# Reshaping a nanobody against a Holdemanella HMA2 domain

The target was an HMA2 domain-containing protein from Holdemanella, and the sequence used may represent just one domain of it.

Target sequence: MSSFTIAHDIPGRMRILYGKNKLSSVQGEVLKKDLYAWPMIESVEVINVTGSVLMLYDKAQKGLLLNKLKDLDI

Starting nanobody (VHH), 115 residues: EVQLVESGGGLVQAGESLRLSCAASGSVSSDATMGWYRQPPGKQREGVAAISGAGIITYAESVKGRFAISKANAKNTVYLQMNSLRPEDTAVYYCKVRQGEATYWGQGTQVTVSS

Predicted structure:
């Protein structure tokens, strides 16, 4: 089971912390690939050691991003 | 170059349905991301629905369950089925296509929902 929190949130740029454990390199790559496939995402950076994910997105689509993020909280 | 033409807008009463179409001319990659935005009177343009090249779909919360985005790759066309329309859905609706670093916008189509 994993969850995330929103650490920073400004128009077009959001950072989340994915779980409290570091990610393996495989977990980090899978997460980056999955997020980059989302239609509102312009870029993704994952820092495995902290489980930190930075997303750049079209600020007009913030509502779409917020709604899709509900799928990550499993 | 890609040109986008929206159609299907109009004046309807609350509770009715409309189907918007956005036909792309030119070469559109199957990997392109396509989406619908709307600009209500006096407000900023906002994303409504989007579909990625991989077929991943998302909606704004305000339209989830009422609107459905789909695409027909053979026709280079993206659709927005809008059901259970409400006066607050009144806006100019725009389609957008993004492929690579290029972004293309349609001219917009007016949707007006009266009570």
């Amino acid at each position: 089971m994993s969850s995330f929190t929103i650490a920073h949130d400004i128009p077009g740029r959001m950072r989340i912390l994915y779980g409290k454990n570091k990610l393996s390199s495989v977990q980090g790559e899978v997460l980056k690939k999955d997020l980059y496939a989302w239609p509102m995402i312009e870029s993704v950076e994952v820092i495995n050691v902290t489980g930190s994910v930075l997303m750049l997105y079209d600020k007009a689509q913030k509502g779409l991003l917020l709604n899709k993020l509900k799928d990550l909280d499993i | 170059e890609v040109q986008l033409v929206e159609s299907g807008g109009g004046l309807v009463q609350a509770g009715e349905s409309l189907r918007l179409s956005c036909a792309a001319s030119g070469s559109v990659s199957s990997d392109a991301t396509m989406g619908w935005y709307r600009q209500p009177p006096g407000k900023q343009r906002e994303g409504v629905a989007a579909i990625s090249g991989a077929g991943i779909i998302t909606y704004a919360e305000s339209v989830k369950g009422r609107f459905a985005i789909s695409k027909a790759n053979a026709k280079n066309t993206v659709y927005l089925q809008m059901n259970s329309l409400r006066p607050e859905d009144t806006a100019v609706y725009y389609c957008k296509v993004r492929q690579g670093e290029a972004t293309y916008w349609g001219q917009g189509t007016q949707v007006t929902v009266s009570s």

The site joined two stretches of the target. One ran from helical A37 through the loop W38, P39, M40 and I41 to E42 on a strand. The other comprised loop residues D58, A60 and Q61 and helical residues G63, L64, N67, K68 and K70. Numbering is sequential along each chain and follows no antibody scheme.

In the starting binder, T33 in CDR1 and A50, S52 and I56 in CDR2 gathered around target P39, while T58 and Y59 met the helix carrying target L64. Framework and CDR3 residues added hydrogen bonds and salt bridges.

A script chose the replacements, building each candidate on the best design so far, called the baseline. All structures and shifts in binding came from computation, with none measured at the bench. Below, residues belong to the binder unless marked as the target's.

## 1. T33S/T58A

With T33S/T58A, computed binding went up sharply. T33 had rested against target P39, which the smaller serine only grazed. T58 had touched target M40, L64 and K68 and hydrogen-bonded to the L64 backbone, whereas alanine kept only the packing against target L64.

Fewer contacts do not explain a gain. Both replacements removed a beta-branched side chain, which is bulky near the backbone, so they may have relieved crowding, but neither can be credited alone. Both entered the baseline.

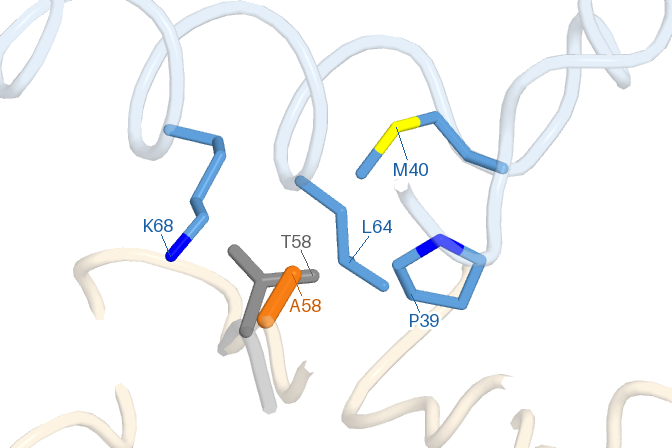
T58A with target P39, M40, L64 and K68, showing the old side chain in gray, the new in orange and target residues in blue. Only one of the repeated predictions is pictured each time, with dashes for its possible hydrogen bonds; a bond that most other predictions lack is treated as absent in the text.

## 2. Y59T/R98G

Y59T/R98G sent computed binding far down, and the baseline stood. Threonine preserved the backbone hydrogen bond from position 59 to target N67. In CDR3, however, glycine lost the arginine's hydrogen bond to the target I41 backbone and its contact with target E42. Losing that long side chain was a plausible cause, and a new contact between A58 and target P39 did not compensate.

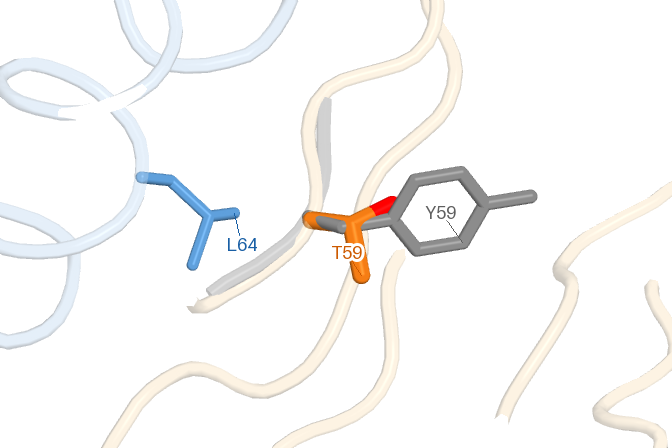
Y59T, shown with target L64.

## 3. I51M/Y59W/K96Y

Computed binding fell steeply for I51M/Y59W/K96Y, which was discarded. In the baseline, I51 brushed target P39, the Y59 backbone bonded to target N67, and K96 formed a salt bridge with target D58. The candidate could not be placed reliably on the target, so its new contacts were unknown. Tyrosine cannot supply lysine's positive charge, which may have contributed.

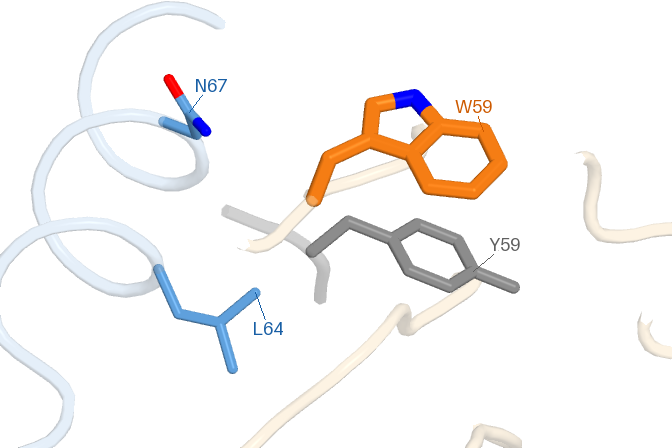
Y59W beside target L64 and N67.

## 4. A58V/Y59K/R98L

A58V/Y59K/R98L brought a large drop in computed binding and was not kept. No dependable bound arrangement emerged. Valine returned a branched side chain to the spot where alanine met target L64, and leucine had no side-chain donor to replace arginine's hydrogen bond to target I41. Either could have mattered, as could the new charge at 59.

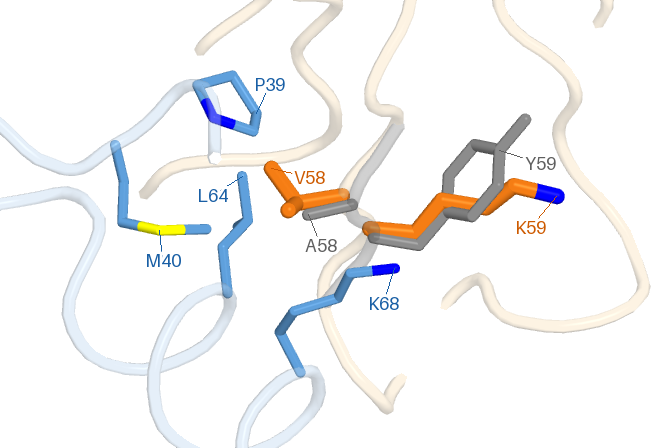
A58V/Y59K laid onto the baseline's pose, with target P39, M40, L64 and K68.

## 5. I51A/S52L/A54K

After I51A/S52L/A54K, computed binding was far below the baseline, which was retained. S52 had hydrogen-bonded to the target A37 backbone while lying against target P39; I51 and A54 had made only glancing contact. The new complex was too uncertain to read, but exchanging a compact hydroxyl-bearing residue for a bulky hydrocarbon seemed the likeliest problem.

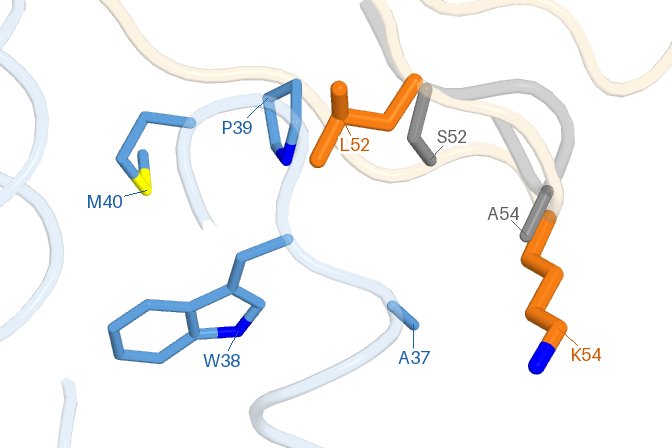
S52L/A54K overlaid on the baseline's pose, with target A37, W38, P39 and M40.

## 6. V28L/S52D/I57T

V28L/S52D/I57T lowered computed binding greatly and was set aside. Aspartate at 52 still touched target P39 but lost the bond to target A37, as expected of a carboxylate that cannot donate to a backbone carbonyl. Nearby, I56 lost its packing against target W38 and P39. A new backbone hydrogen bond from T57 to target K68 was apparently too little to offset this. Position 28 had no lasting contact before or after.

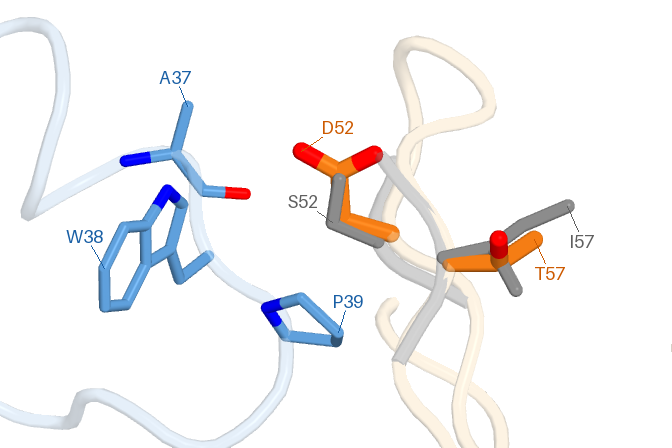
S52D/I57T with target A37, W38 and P39.

## 7. S33G/S52G/I56T

The candidate S33G/S52G/I56T lost a great deal of computed binding, leaving the baseline unchanged. Its position on the target was unresolved. I56 had covered target A37, W38 and P39, a largely nonpolar patch that threonine would probably suit less well. The glycines also removed the serine side chains near target P39 and may have loosened the loops.

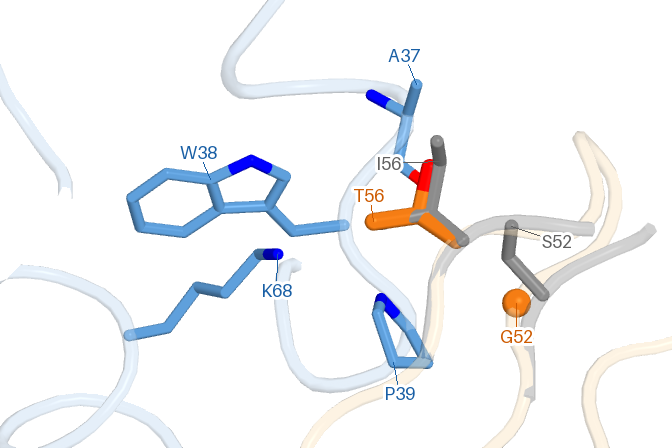
S52G/I56T placed on the baseline's pose, with target A37, W38, P39 and K68.

## 8. S52A/I56K

Computed binding went far down with S52A/I56K, and neither replacement was kept. Alanine lacked the hydroxyl that had bonded to target A37, while lysine brought a charge to the position covering target W38 and P39. With no trustworthy model of the complex, both explanations remained inferences.

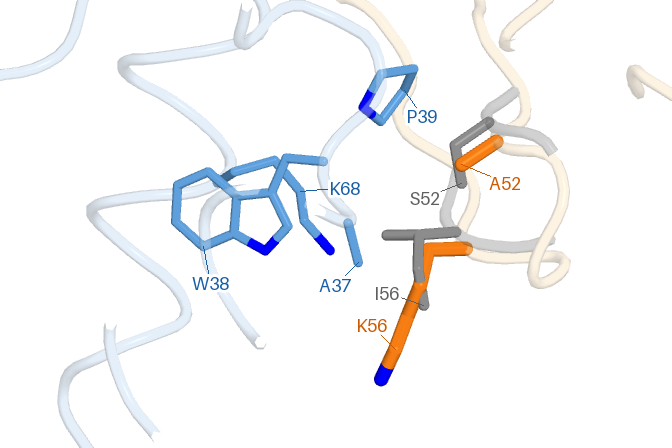
S52A/I56K near target A37, W38, P39 and K68.

## 9. D31I/I56V/T103S

Computed binding went up with D31I/I56V/T103S. Valine, one carbon smaller than isoleucine and still nonpolar, kept the contacts with target A37, W38 and P39. S33 now settled against target P39, and A58 reached target K68, suggesting a closer fit. Positions 31 and 103 had no persistent target contact in either design, though indirect effects could not be excluded. All three replacements joined the baseline.

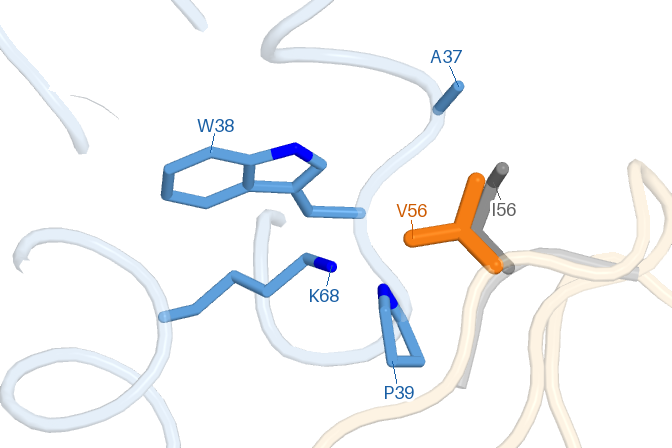
I56V with target A37, W38, P39 and K68.

## 10. S33G/S52G

S33G/S52G reduced computed binding and was not adopted. S33 had both touched target P39 and hydrogen-bonded to its backbone; glycine did neither. G52 lost the bond to target A37 and only skimmed target P39, although R98 gained a hydrogen bond to that proline's backbone. With V56 unchanged, this candidate showed that the serines were useful as a pair, without separating their contributions.

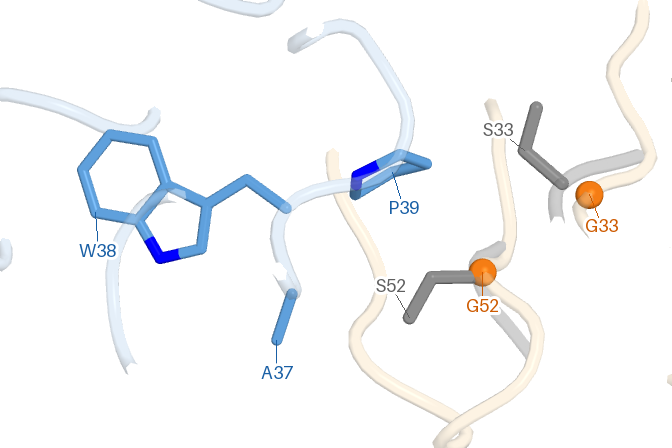
S33G/S52G beside target A37, W38 and P39.

## 11. V56R/A58S

For V56R/A58S, computed binding dropped heavily, so the baseline held. The candidate had no well-defined placement. Arginine put a long, charged chain where valine had fitted against target A37, W38 and P39, and serine added polarity where alanine had met target L64 and K68. Both may have spoiled nonpolar packing.

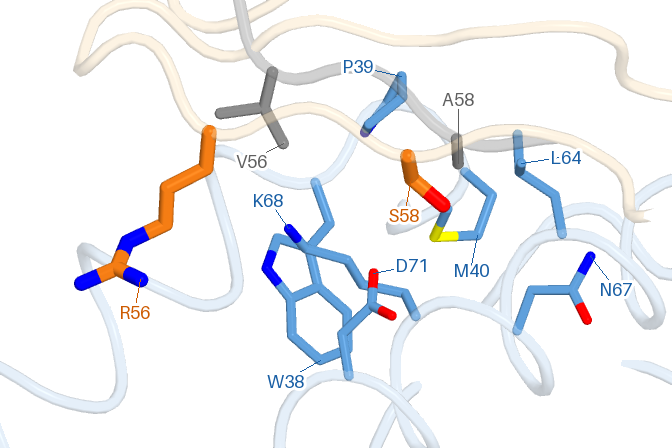
V56R/A58S among target W38, P39, M40, L64, N67, K68 and D71.

## 12. S52T/V56I/A58G

S52T/V56I/A58G took computed binding far down and was rejected. Although each change was chemically modest, no reliable complex was obtained. Isoleucine at 56 had been accommodated earlier, pointing suspicion at the others. Threonine's extra methyl may have crowded target A37 and P39, or glycine may have left a gap against target L64 and K68.

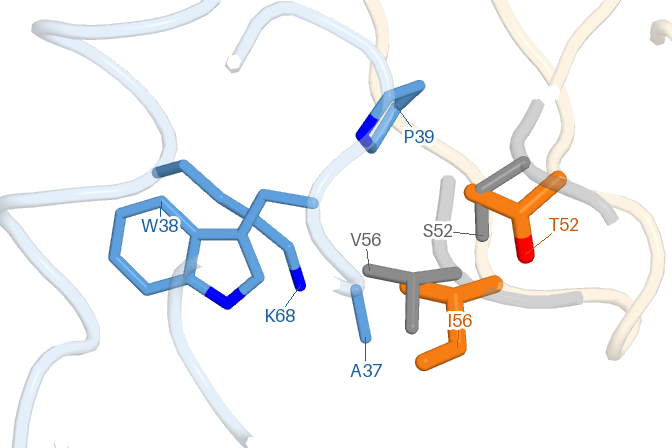
S52T/V56I with target A37, W38, P39 and K68.

## 13. I51T/Y59R

Under I51T/Y59R, computed binding declined, and the baseline stayed. Position 51 still grazed target P39, and the backbone at 59 still bonded to target N67. The losses appeared elsewhere: A58 no longer touched target K68, and E61 lost a hydrogen bond to target N67. The original side chains may therefore have helped position their neighbours.

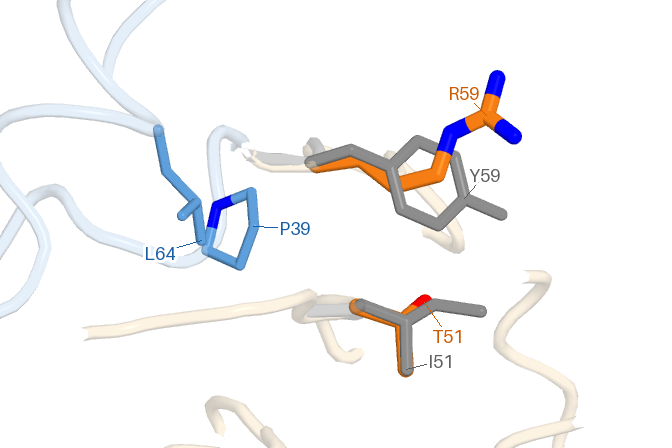
I51T/Y59R with target P39 and L64.

## 14. A58I/R98F

A large fall in computed binding followed A58I/R98F, which was dropped. How this candidate would sit was unclear. Isoleucine probably needed more room than alanine had occupied against target L64 and K68, and phenylalanine could not reproduce arginine's hydrogen bond to the target I41 backbone.

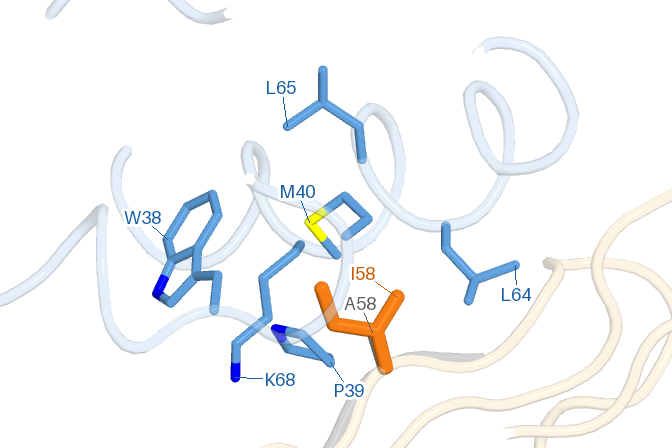
A58I laid onto the baseline's pose, with target W38, P39, M40, L64, L65 and K68.

## 15. A50P/V56L/A58R

A50P/V56L/A58R left computed binding much lower and was not carried forward. The replaced residues had all been compact, with A50 and V56 against target P39 and A58 against target L64. No convincing bound structure showed what followed, but larger side chains may have held the surfaces apart, and proline may have distorted the binder's backbone.

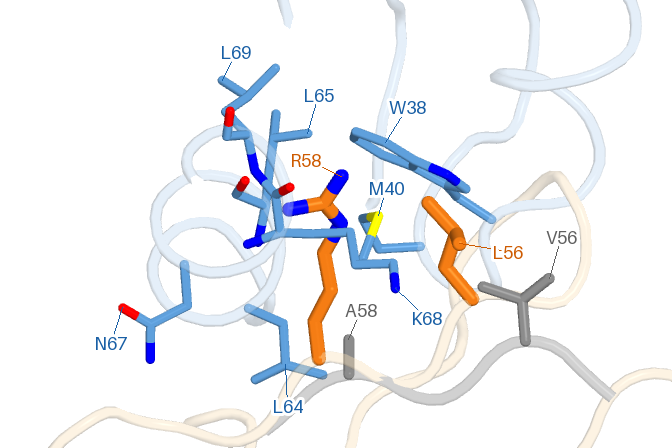
V56L/A58R on the baseline's pose, with target W38, M40, L64, L65, N67, K68 and L69.

## 16. S33R/I51D/A58L

Computed binding sank far below the baseline with S33R/I51D/A58L, and none was retained. The new contacts could not be established. Arginine was probably too large for serine's place beside target P39, as leucine may have been beside target L64. Position 51 usually faces into a nanobody's fold, where aspartate's charge could also be costly.

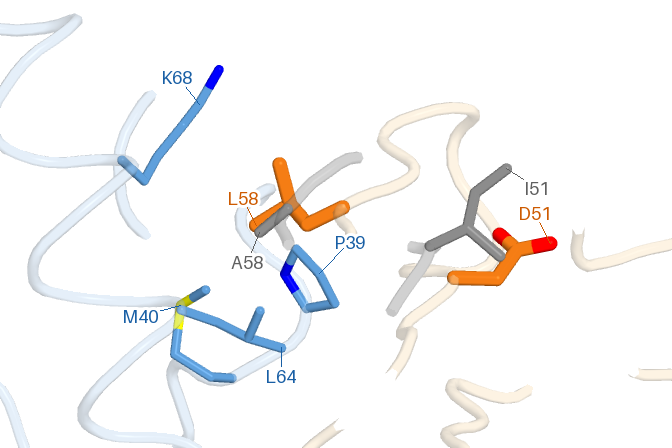
I51D/A58L with target P39, M40, L64 and K68.

## 17. S52D/Y59F/K96Y

S52D/Y59F/K96Y cut computed binding severely, and the baseline remained. The binding geometry was uncertain, but the replacements removed both the hydroxyl that bonded to target A37 and the charge that paired with target D58. Y59F seemed milder, since that position bonded to target N67 through its backbone, though it was not tested alone.

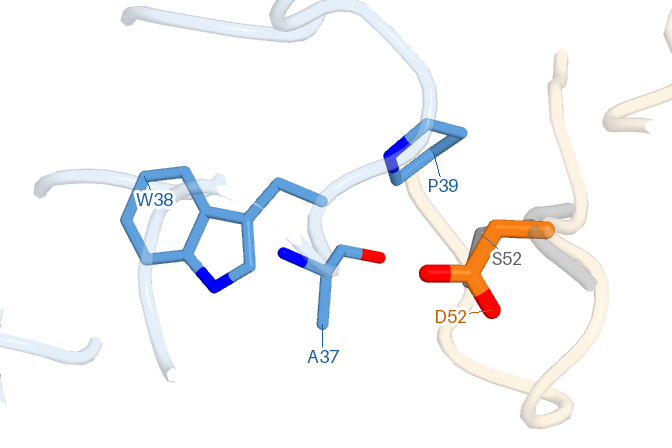
S52D overlaid on the baseline's pose, with target A37, W38 and P39.

## 18. A50Y/V56E/A58F

With A50Y/V56E/A58F, computed binding went down a long way, and the candidate was discarded. It found no clear seat on the target. Aromatic rings replaced the alanines facing target P39 and L64, and glutamate brought charge to the patch around target W38. Crowding and poorly matched polarity were both plausible causes.

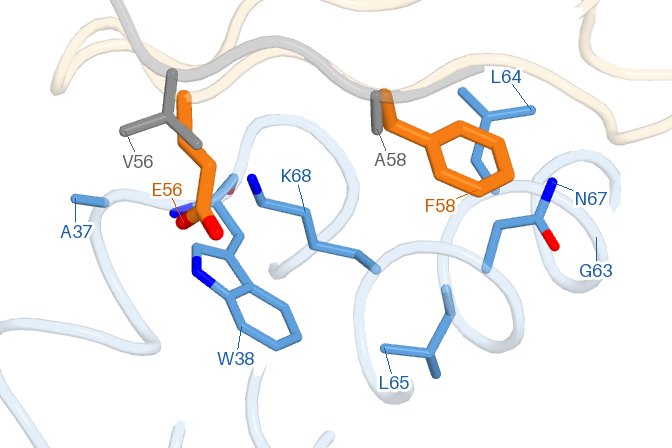
V56E/A58F on the baseline's pose, with target A37, W38, G63, L64, L65, N67 and K68.

## 19. I51P/I57H

I51P/I57H produced a steep decline in computed binding and was not kept. I51 had only brushed target P39, and I57 had bonded to target K68 through its backbone. Those contacts did not explain so large a loss, and the candidate could not be positioned with confidence. Proline, which restricts the backbone and lacks an amide hydrogen, may have disturbed the shape of CDR2.

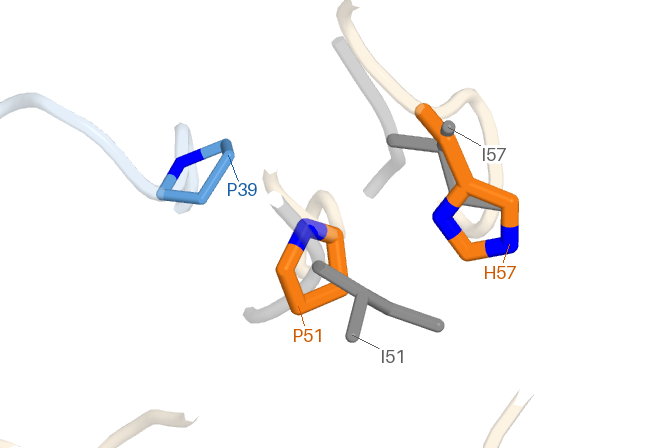
I51P/I57H with target P39.

## The resulting design

The best design was candidate 9, which carried D31I/T33S/I56V/T58A/T103S relative to the start. Its computed binding was far higher than the starting nanobody's, and its interface was predicted with confidence.

Final sequence: EVQLVESGGGLVQAGESLRLSCAASGSVSSIASMGWYRQPPGKQREGVAAISGAGVIAYAESVKGRFAISKANAKNTVYLQMNSLRPEDTAVYYCKVRQGEASYWGQGTQVTVSS

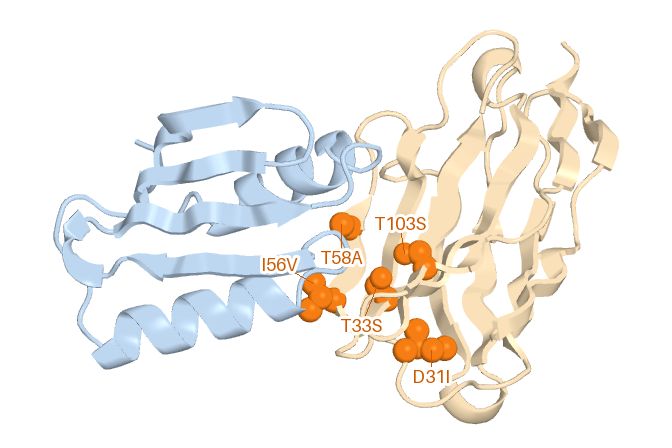
The whole final complex, with the target in pale blue, the binder in pale orange and side chains that differ from the start as orange spheres.

## What this target wants from a binder

The predictions favored compact side chains around target P39: serines at binder positions 33 and 52 to hydrogen-bond with the target backbone, alanine at 50, and nonpolar valine at 56. Against target L64 and K68 they favored alanine at 58. Every candidate that replaced this alanine, whether with something larger, smaller or more polar, lost computed binding. Because replacements always came in groups, these preferences for individual positions are inferences.

Polar contacts completed the modelled interface. K96 paired with target D58, R98 bonded to the target I41 backbone, and E61 engaged target N67 and K70. The backbones of I57 and Y59 bonded to target K68 and N67, respectively. Framework Y37 met target D58, A60 and Q61, and G47 bonded to the target A60 backbone, though these two and E61 were never varied.

The predictions argued against bulk or charge at binder positions 33, 50, 52, 56 and 58, glycine in place of the serines, and proline in CDR2. They favored leaving I51 and Y59 in place, keeping long, positive side chains at 96 and 98, and presenting a close-fitting surface of small residues to target P39 and L64.